Designing a Minibinder for a Pseudomonadota Lysozyme

The target is a lysozyme from Pseudomonadota: MASRIKTSVVIGMVATALISGAEGLRTQAYKDPVGIPTICFGETRGVKIGDTATREQCRAMLDGRLVEISAAIDRCLVTAVPDMSYAALLSLAYNIGSGAFCASTLVKKANAGDVAGACEEILRWDKAGGVALPGLTRRRGDEHDLCRQGLGGKPHSRGAGI

The starting binder is: MAVRRLTREEIKEGLREFYEAVKAGRVTAAELFVFEGLLVYLLERFPEPIDPIRAAVRRLARRVLRGRGKPSIEEVVELYRRVLRHLE

Every structure and outcome here comes from computational prediction, and none has been measured in an assay.

1. Imagine a mutant that differs from the starting binder only by F to H at position 33. How would its affinity compare? It is predicted to be lower. The phenylalanine, in helix 2, rests against the target's V14, L18 and L146. Histidine instead hydrogen-bonds to the target's D142, and the binder shifts. The new bond probably cannot repay the loss of that nonpolar contact.

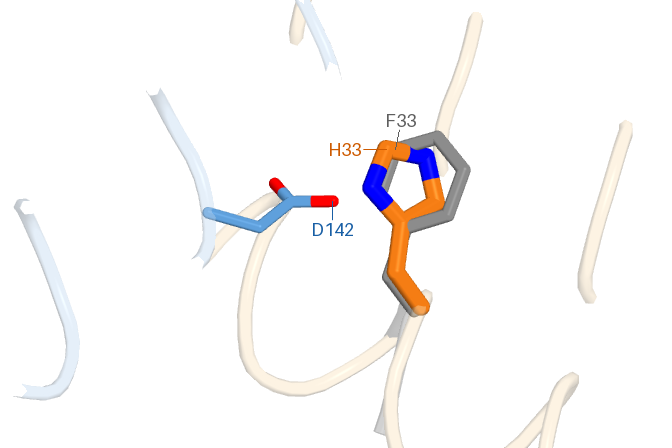
F to H at position 33 near the target's D142, with the old binder laid onto the new pose (old side chain gray, new orange, target blue). Throughout, dashed lines are the polar contacts of just the one model drawn; the discussion ignores those that don't recur across predictions.

2. What is the call on R to E at position 4 with L to K at position 65: keep, cut or indifferent? Cut; predicted binding worsens, and the mutant cannot be placed with confidence. The binder's R4 only grazes the target, while its L65, in helix 3, lies against the target's D145, L146 and Q149. Losing the leucine may matter more, but the mutations are not tested separately.

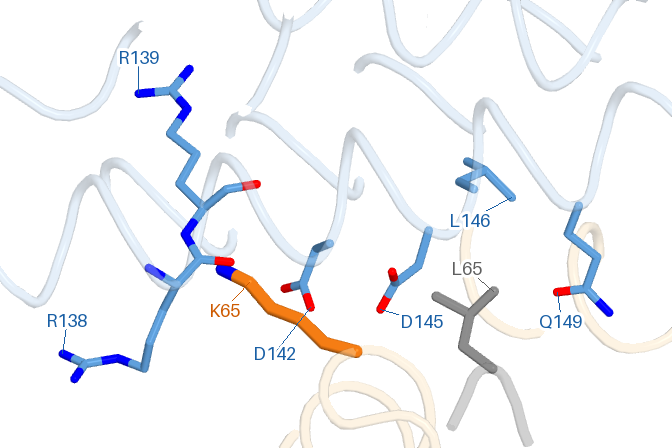
L to K at position 65, laid onto the earlier pose near the target's D142, D145, L146 and Q149.

3. Is V to R at position 40 expected to enhance or reduce affinity? Neither. The valine, in helix 2, touches the target's T16 and S20. Arginine keeps T16, reaches the target's F41 and hydrogen-bonds to S20. The binder's N-terminal loop loses contacts, however, so gains and losses may cancel.

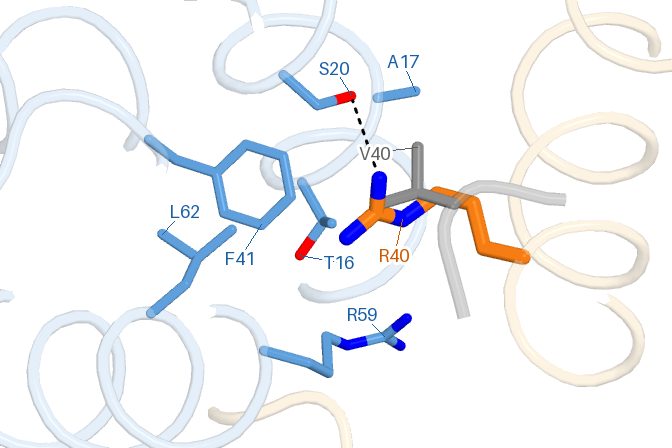
V to R at position 40, with the target's T16, S20 and F41.

4. Does E to F at position 17 make a better binder? No, a worse one, by prediction. The glutamate, in helix 1, lies against the target's R4 and I5. With phenylalanine the binding arrangement becomes uncertain, so contacts offer no explanation, though an aromatic ring may suit this charged neighborhood poorly.

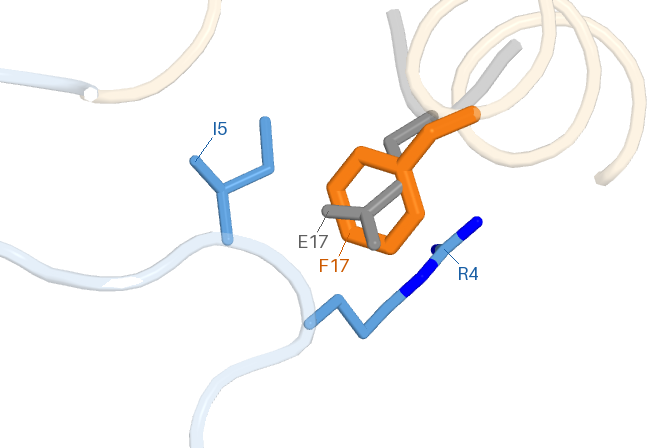
E to F at position 17, laid onto the earlier pose beside the target's R4 and I5.

5. Suppose the only change is V to L at position 40. How would affinity compare? It is predicted to be higher. Leucine meets the same target residues as valine, T16 and S20, and its extra length may fill the space more snugly. The binder's L65 also gains a backbone hydrogen bond to the target's Q149, though that happens with arginine at 40 too. This mutant becomes the best design so far.

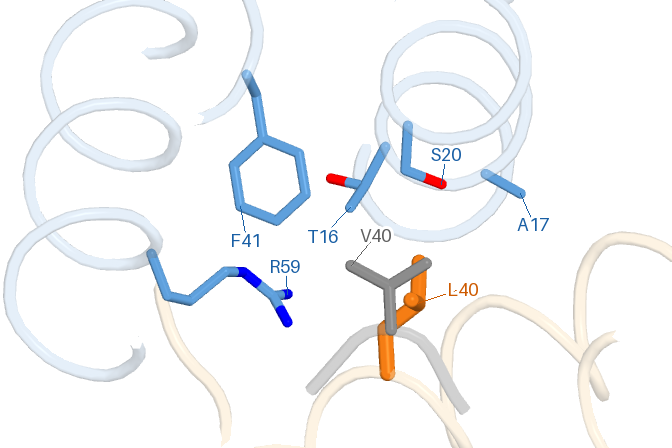
V to L at position 40, with the target's T16, A17 and S20.

6. Should R to Q at position 4 be kept or cut, or does it matter? Cut; modelled binding worsens. The arginine now leans on the target's V9, which the shorter glutamine hardly reaches. The binder's A2 also loses its backbone hydrogen bond to the target's S8, and its V3 leaves the target's G12. Arginine's long stem may help seat this loop.

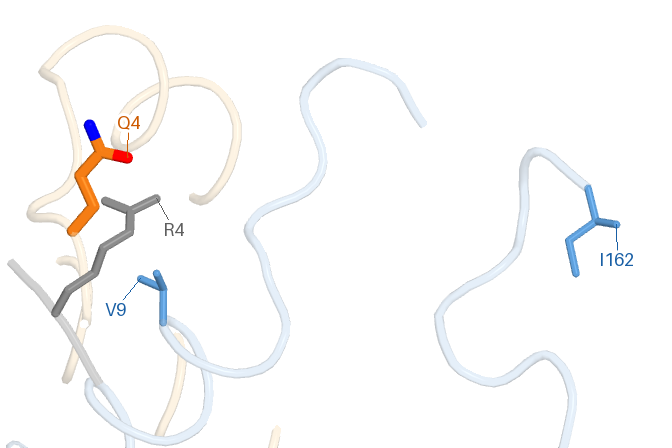
R to Q at position 4, with the target's V9 and I162.

7. Is F to L at position 33 expected to raise or lower affinity? It is expected to raise it. In the best design so far, phenylalanine touches the target's V14 and L18 but no longer L146. Leucine reaches all of them, suggesting that a branched aliphatic side chain fits this patch better than a flat ring. The binder's N-terminal loop also rearranges. L33 is carried forward alongside L40.

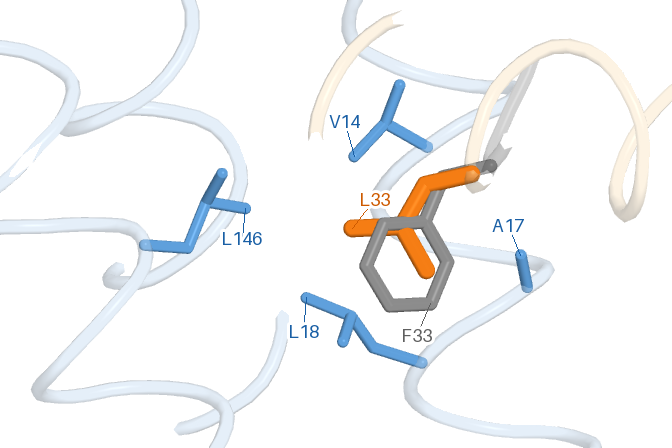
F to L at position 33, with the target's V14, L18 and L146.

8. Does E to D at position 17, with V to A at position 83, improve the binder? No, it is predicted to be no different. The glutamate hydrogen-bonds to the target's S3 and the backbone of its R4, whereas the shorter aspartate only brushes them. Position 83, in helix 4, makes no lasting target contact either way. Those hydrogen bonds seem dispensable, and neither mutation is kept.

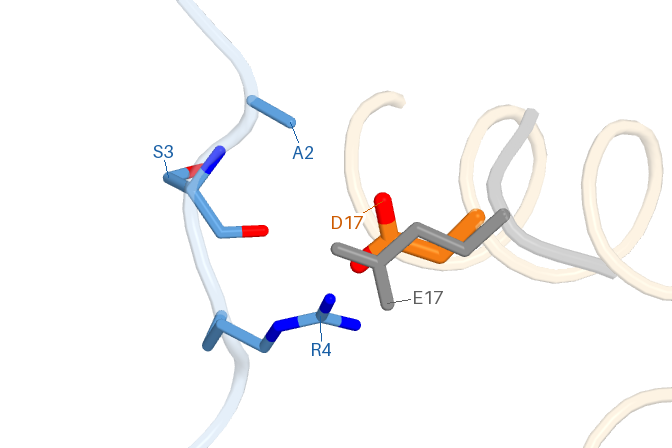
E to D at position 17, with the target's A2, S3 and R4.

9. Picture the best design so far with E to P at position 36 and R to Y at position 54. How would its affinity compare? It is predicted to be far lower, with no reliable placement on the target. The binder's E36 touches the target's A17, while its R54 has no stable contact. Proline lacks the backbone NH that a helix needs and may distort helix 2, although the tyrosine could contribute.

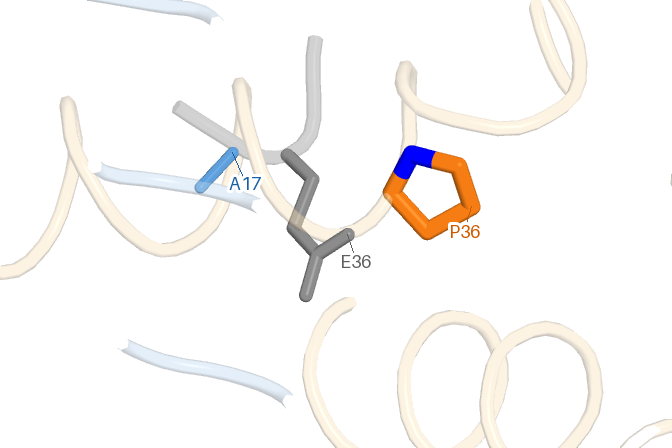
E to P at position 36, with the target's A17.

10. Keep, cut or indifferent: E to D at position 17 with L to E at position 43? Indifferent; computed binding is flat. Aspartate trades the glutamate's hydrogen bonds for a salt bridge to the target's R4. Position 43, in helix 2, only skims the target's R55 as either residue. A new charge pair at the edge of an interface may add little, since water competes for it. The best design so far stands.

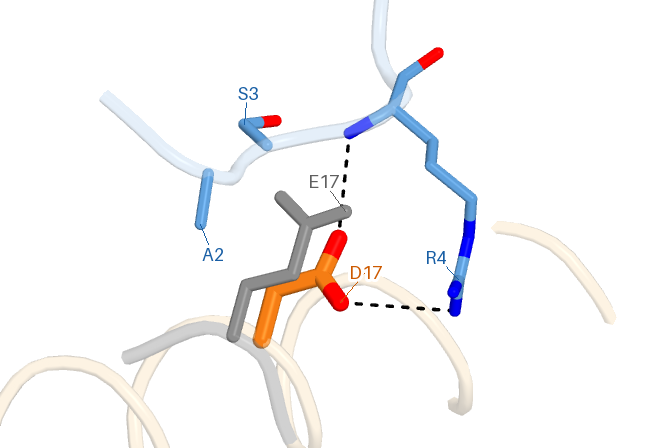
E to D at position 17, beside the target's A2, S3 and R4.

11. Is E to D at position 17 with L to M at position 33 expected to enhance or reduce affinity? It is expected to reduce it greatly. Aspartate retains only the hydrogen bond to the target's R4 backbone, and methionine touches the target's V14, L18 and L146 just as leucine does. The contacts do not explain so large a drop. Since the aspartate is tolerated in other pairings, suspicion falls on the more flexible methionine.

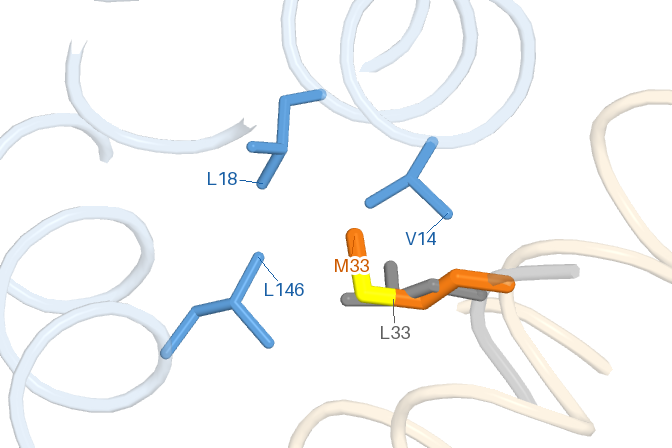
L to M at position 33, with the target's V14, L18 and L146.

12. Do L to A at position 6 and E to D at position 17 make a better binder? Yes, the prediction says they do. Alanine nearly lets go of the target's V9, and aspartate holds no steady contact. The gains appear at the binder's tip: M1 meets the target's T7 and forms a backbone hydrogen bond to its D74, while the binder's V3 reaches the target's I11. A smaller residue at 6 may let the loop settle differently, but neither mutation is tested alone. Both are carried forward.

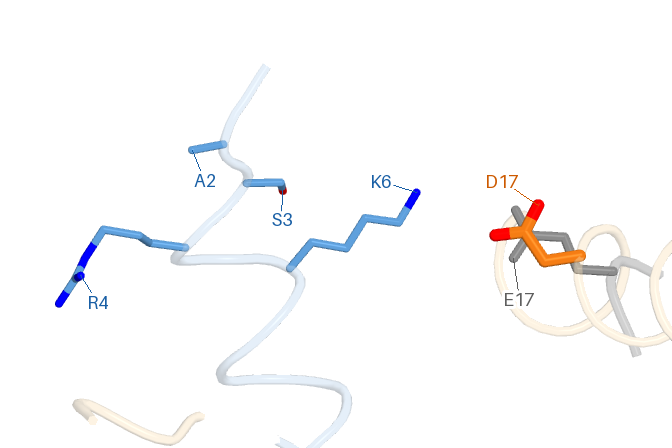
E to D at position 17, with the target's A2, S3, R4 and K6.

13. Imagine adding V to S at position 3 and E to G at position 44. Where would affinity stand? Far lower, as modelled. The valine nestles among the target's I11, G12, L66, V67 and S70. Serine exchanges that packing for hydrogen bonds to L66 and S70, and the binder's M1 loses contacts. Glycine removes the salt bridge from the binder's E44 to the target's R59 and may loosen helix 2. Either loss could be costly.

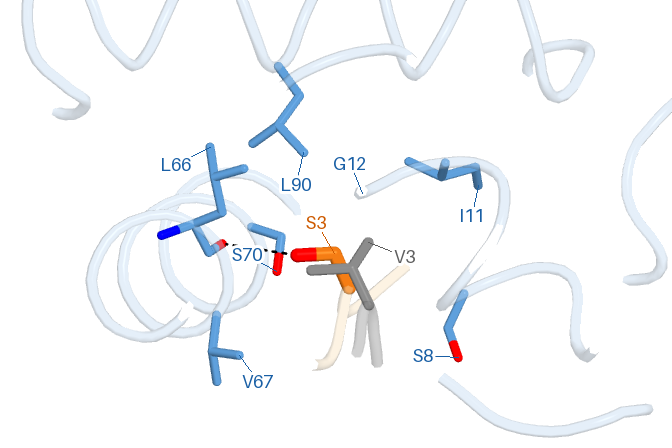
V to S at position 3, with the target's I11, G12, L66, V67 and S70.

14. What is the call on Y to W at position 41? Cut; predicted binding worsens. The tyrosine, in helix 2, lies against the target's M13 and R59 and hydrogen-bonds to R59. Tryptophan leaves M13 and scarcely meets R59. Its larger ring, which has no hydroxyl, apparently cannot serve both the nonpolar and the charged neighbor.

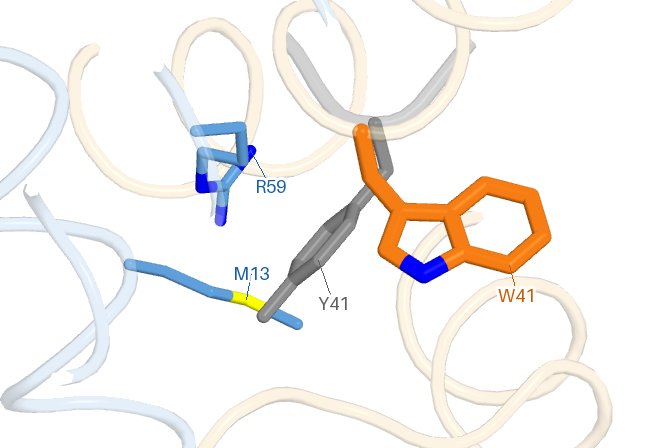
Y to W at position 41, with the target's M13 and R59.

15. Is V to E at position 3 with L to Y at position 40 expected to strengthen or weaken binding? It is expected to weaken it sharply. Glutamate keeps the target's I11 and G12 and reaches L90, but gives up L66, V67 and S70, and the binder's M1 again loses contacts. Tyrosine preserves leucine's contacts and adds a hydrogen bond to the target's G21 backbone. A charge in the largely nonpolar site at position 3 is the likelier cause, though the tyrosine's bulk may share the blame.

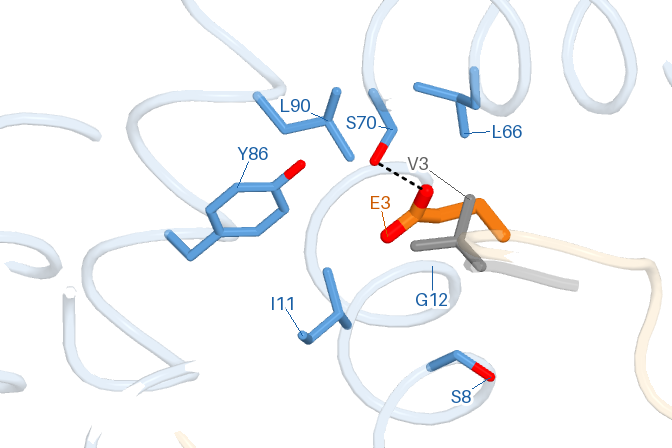
V to E at position 3, with the target's I11, G12, L66, S70 and L90.

16. Does V to Y at position 34, with L to T at position 40, make a better binder? No, it is predicted to be worse. Tyrosine presses on the target's V10 and M13, which valine only grazes. Threonine keeps the target's T16 but drops A17 and S20. It hydrogen-bonds to the target's R59, while the binder's E44 loses its salt bridge there. These losses plausibly outweigh anything the tyrosine adds.

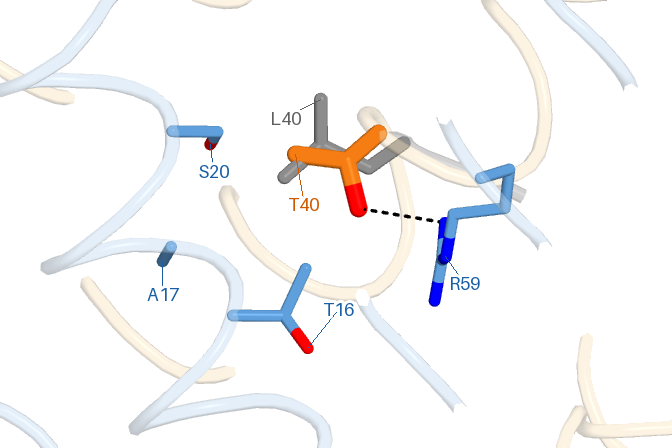
L to T at position 40, with the target's T16, A17, S20 and R59.

The best design overall is mutant 12, which carries A6, D17, L33 and L40. Its interface is modelled with confidence, and it is predicted to bind far better than the starting binder.

Its sequence is: MAVRRATREEIKEGLRDFYEAVKAGRVTAAELLVFEGLLLYLLERFPEPIDPIRAAVRRLARRVLRGRGKPSIEEVVELYRRVLRHLE

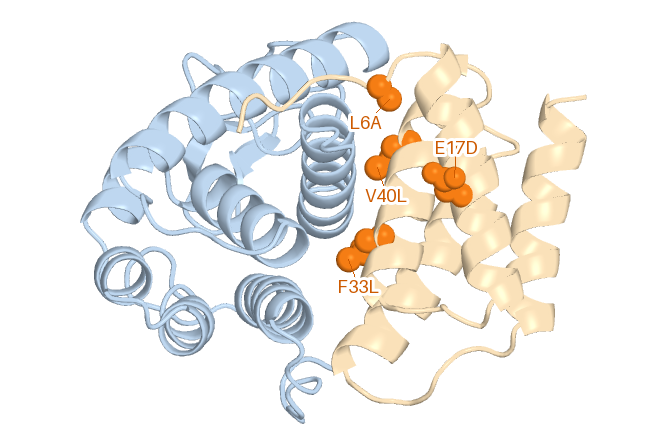
The final complex, with the target in pale blue, the binder in pale orange and side chains that differ from the start as orange spheres.

Against this lysozyme, the predictions favor well-fitted nonpolar side chains bordered by charge pairs. In helix 2, they favor leucine at 33 for the target's V14, L18 and L146, leucine at 40 for its T16, A17 and S20, and tyrosine at 41 for its M13 and R59. In the N-terminal loop, they favor valine at 3 between the target's I11 and L66 and arginine at 4 against its V9. Alanine at 6, paired with aspartate at 17, appears to help seat the binder's M1.

The binder's E44 pairs with the target's R59, and its L65 covers the target's L146. Its R58, R62 and R66 gather around the target's acidic D142, with R66 also reaching D145, although these arginines are never varied.

The predictions disfavor histidine at 33, glutamine at 4, phenylalanine at 17 and tryptophan at 41. Less certainly, because they come in pairs, they disfavor polar residues at 3, methionine at 33, proline or glycine in helix 2, threonine or tyrosine at 40 and lysine at 65. Above all, they caution against trading snug nonpolar contact for an extra hydrogen bond.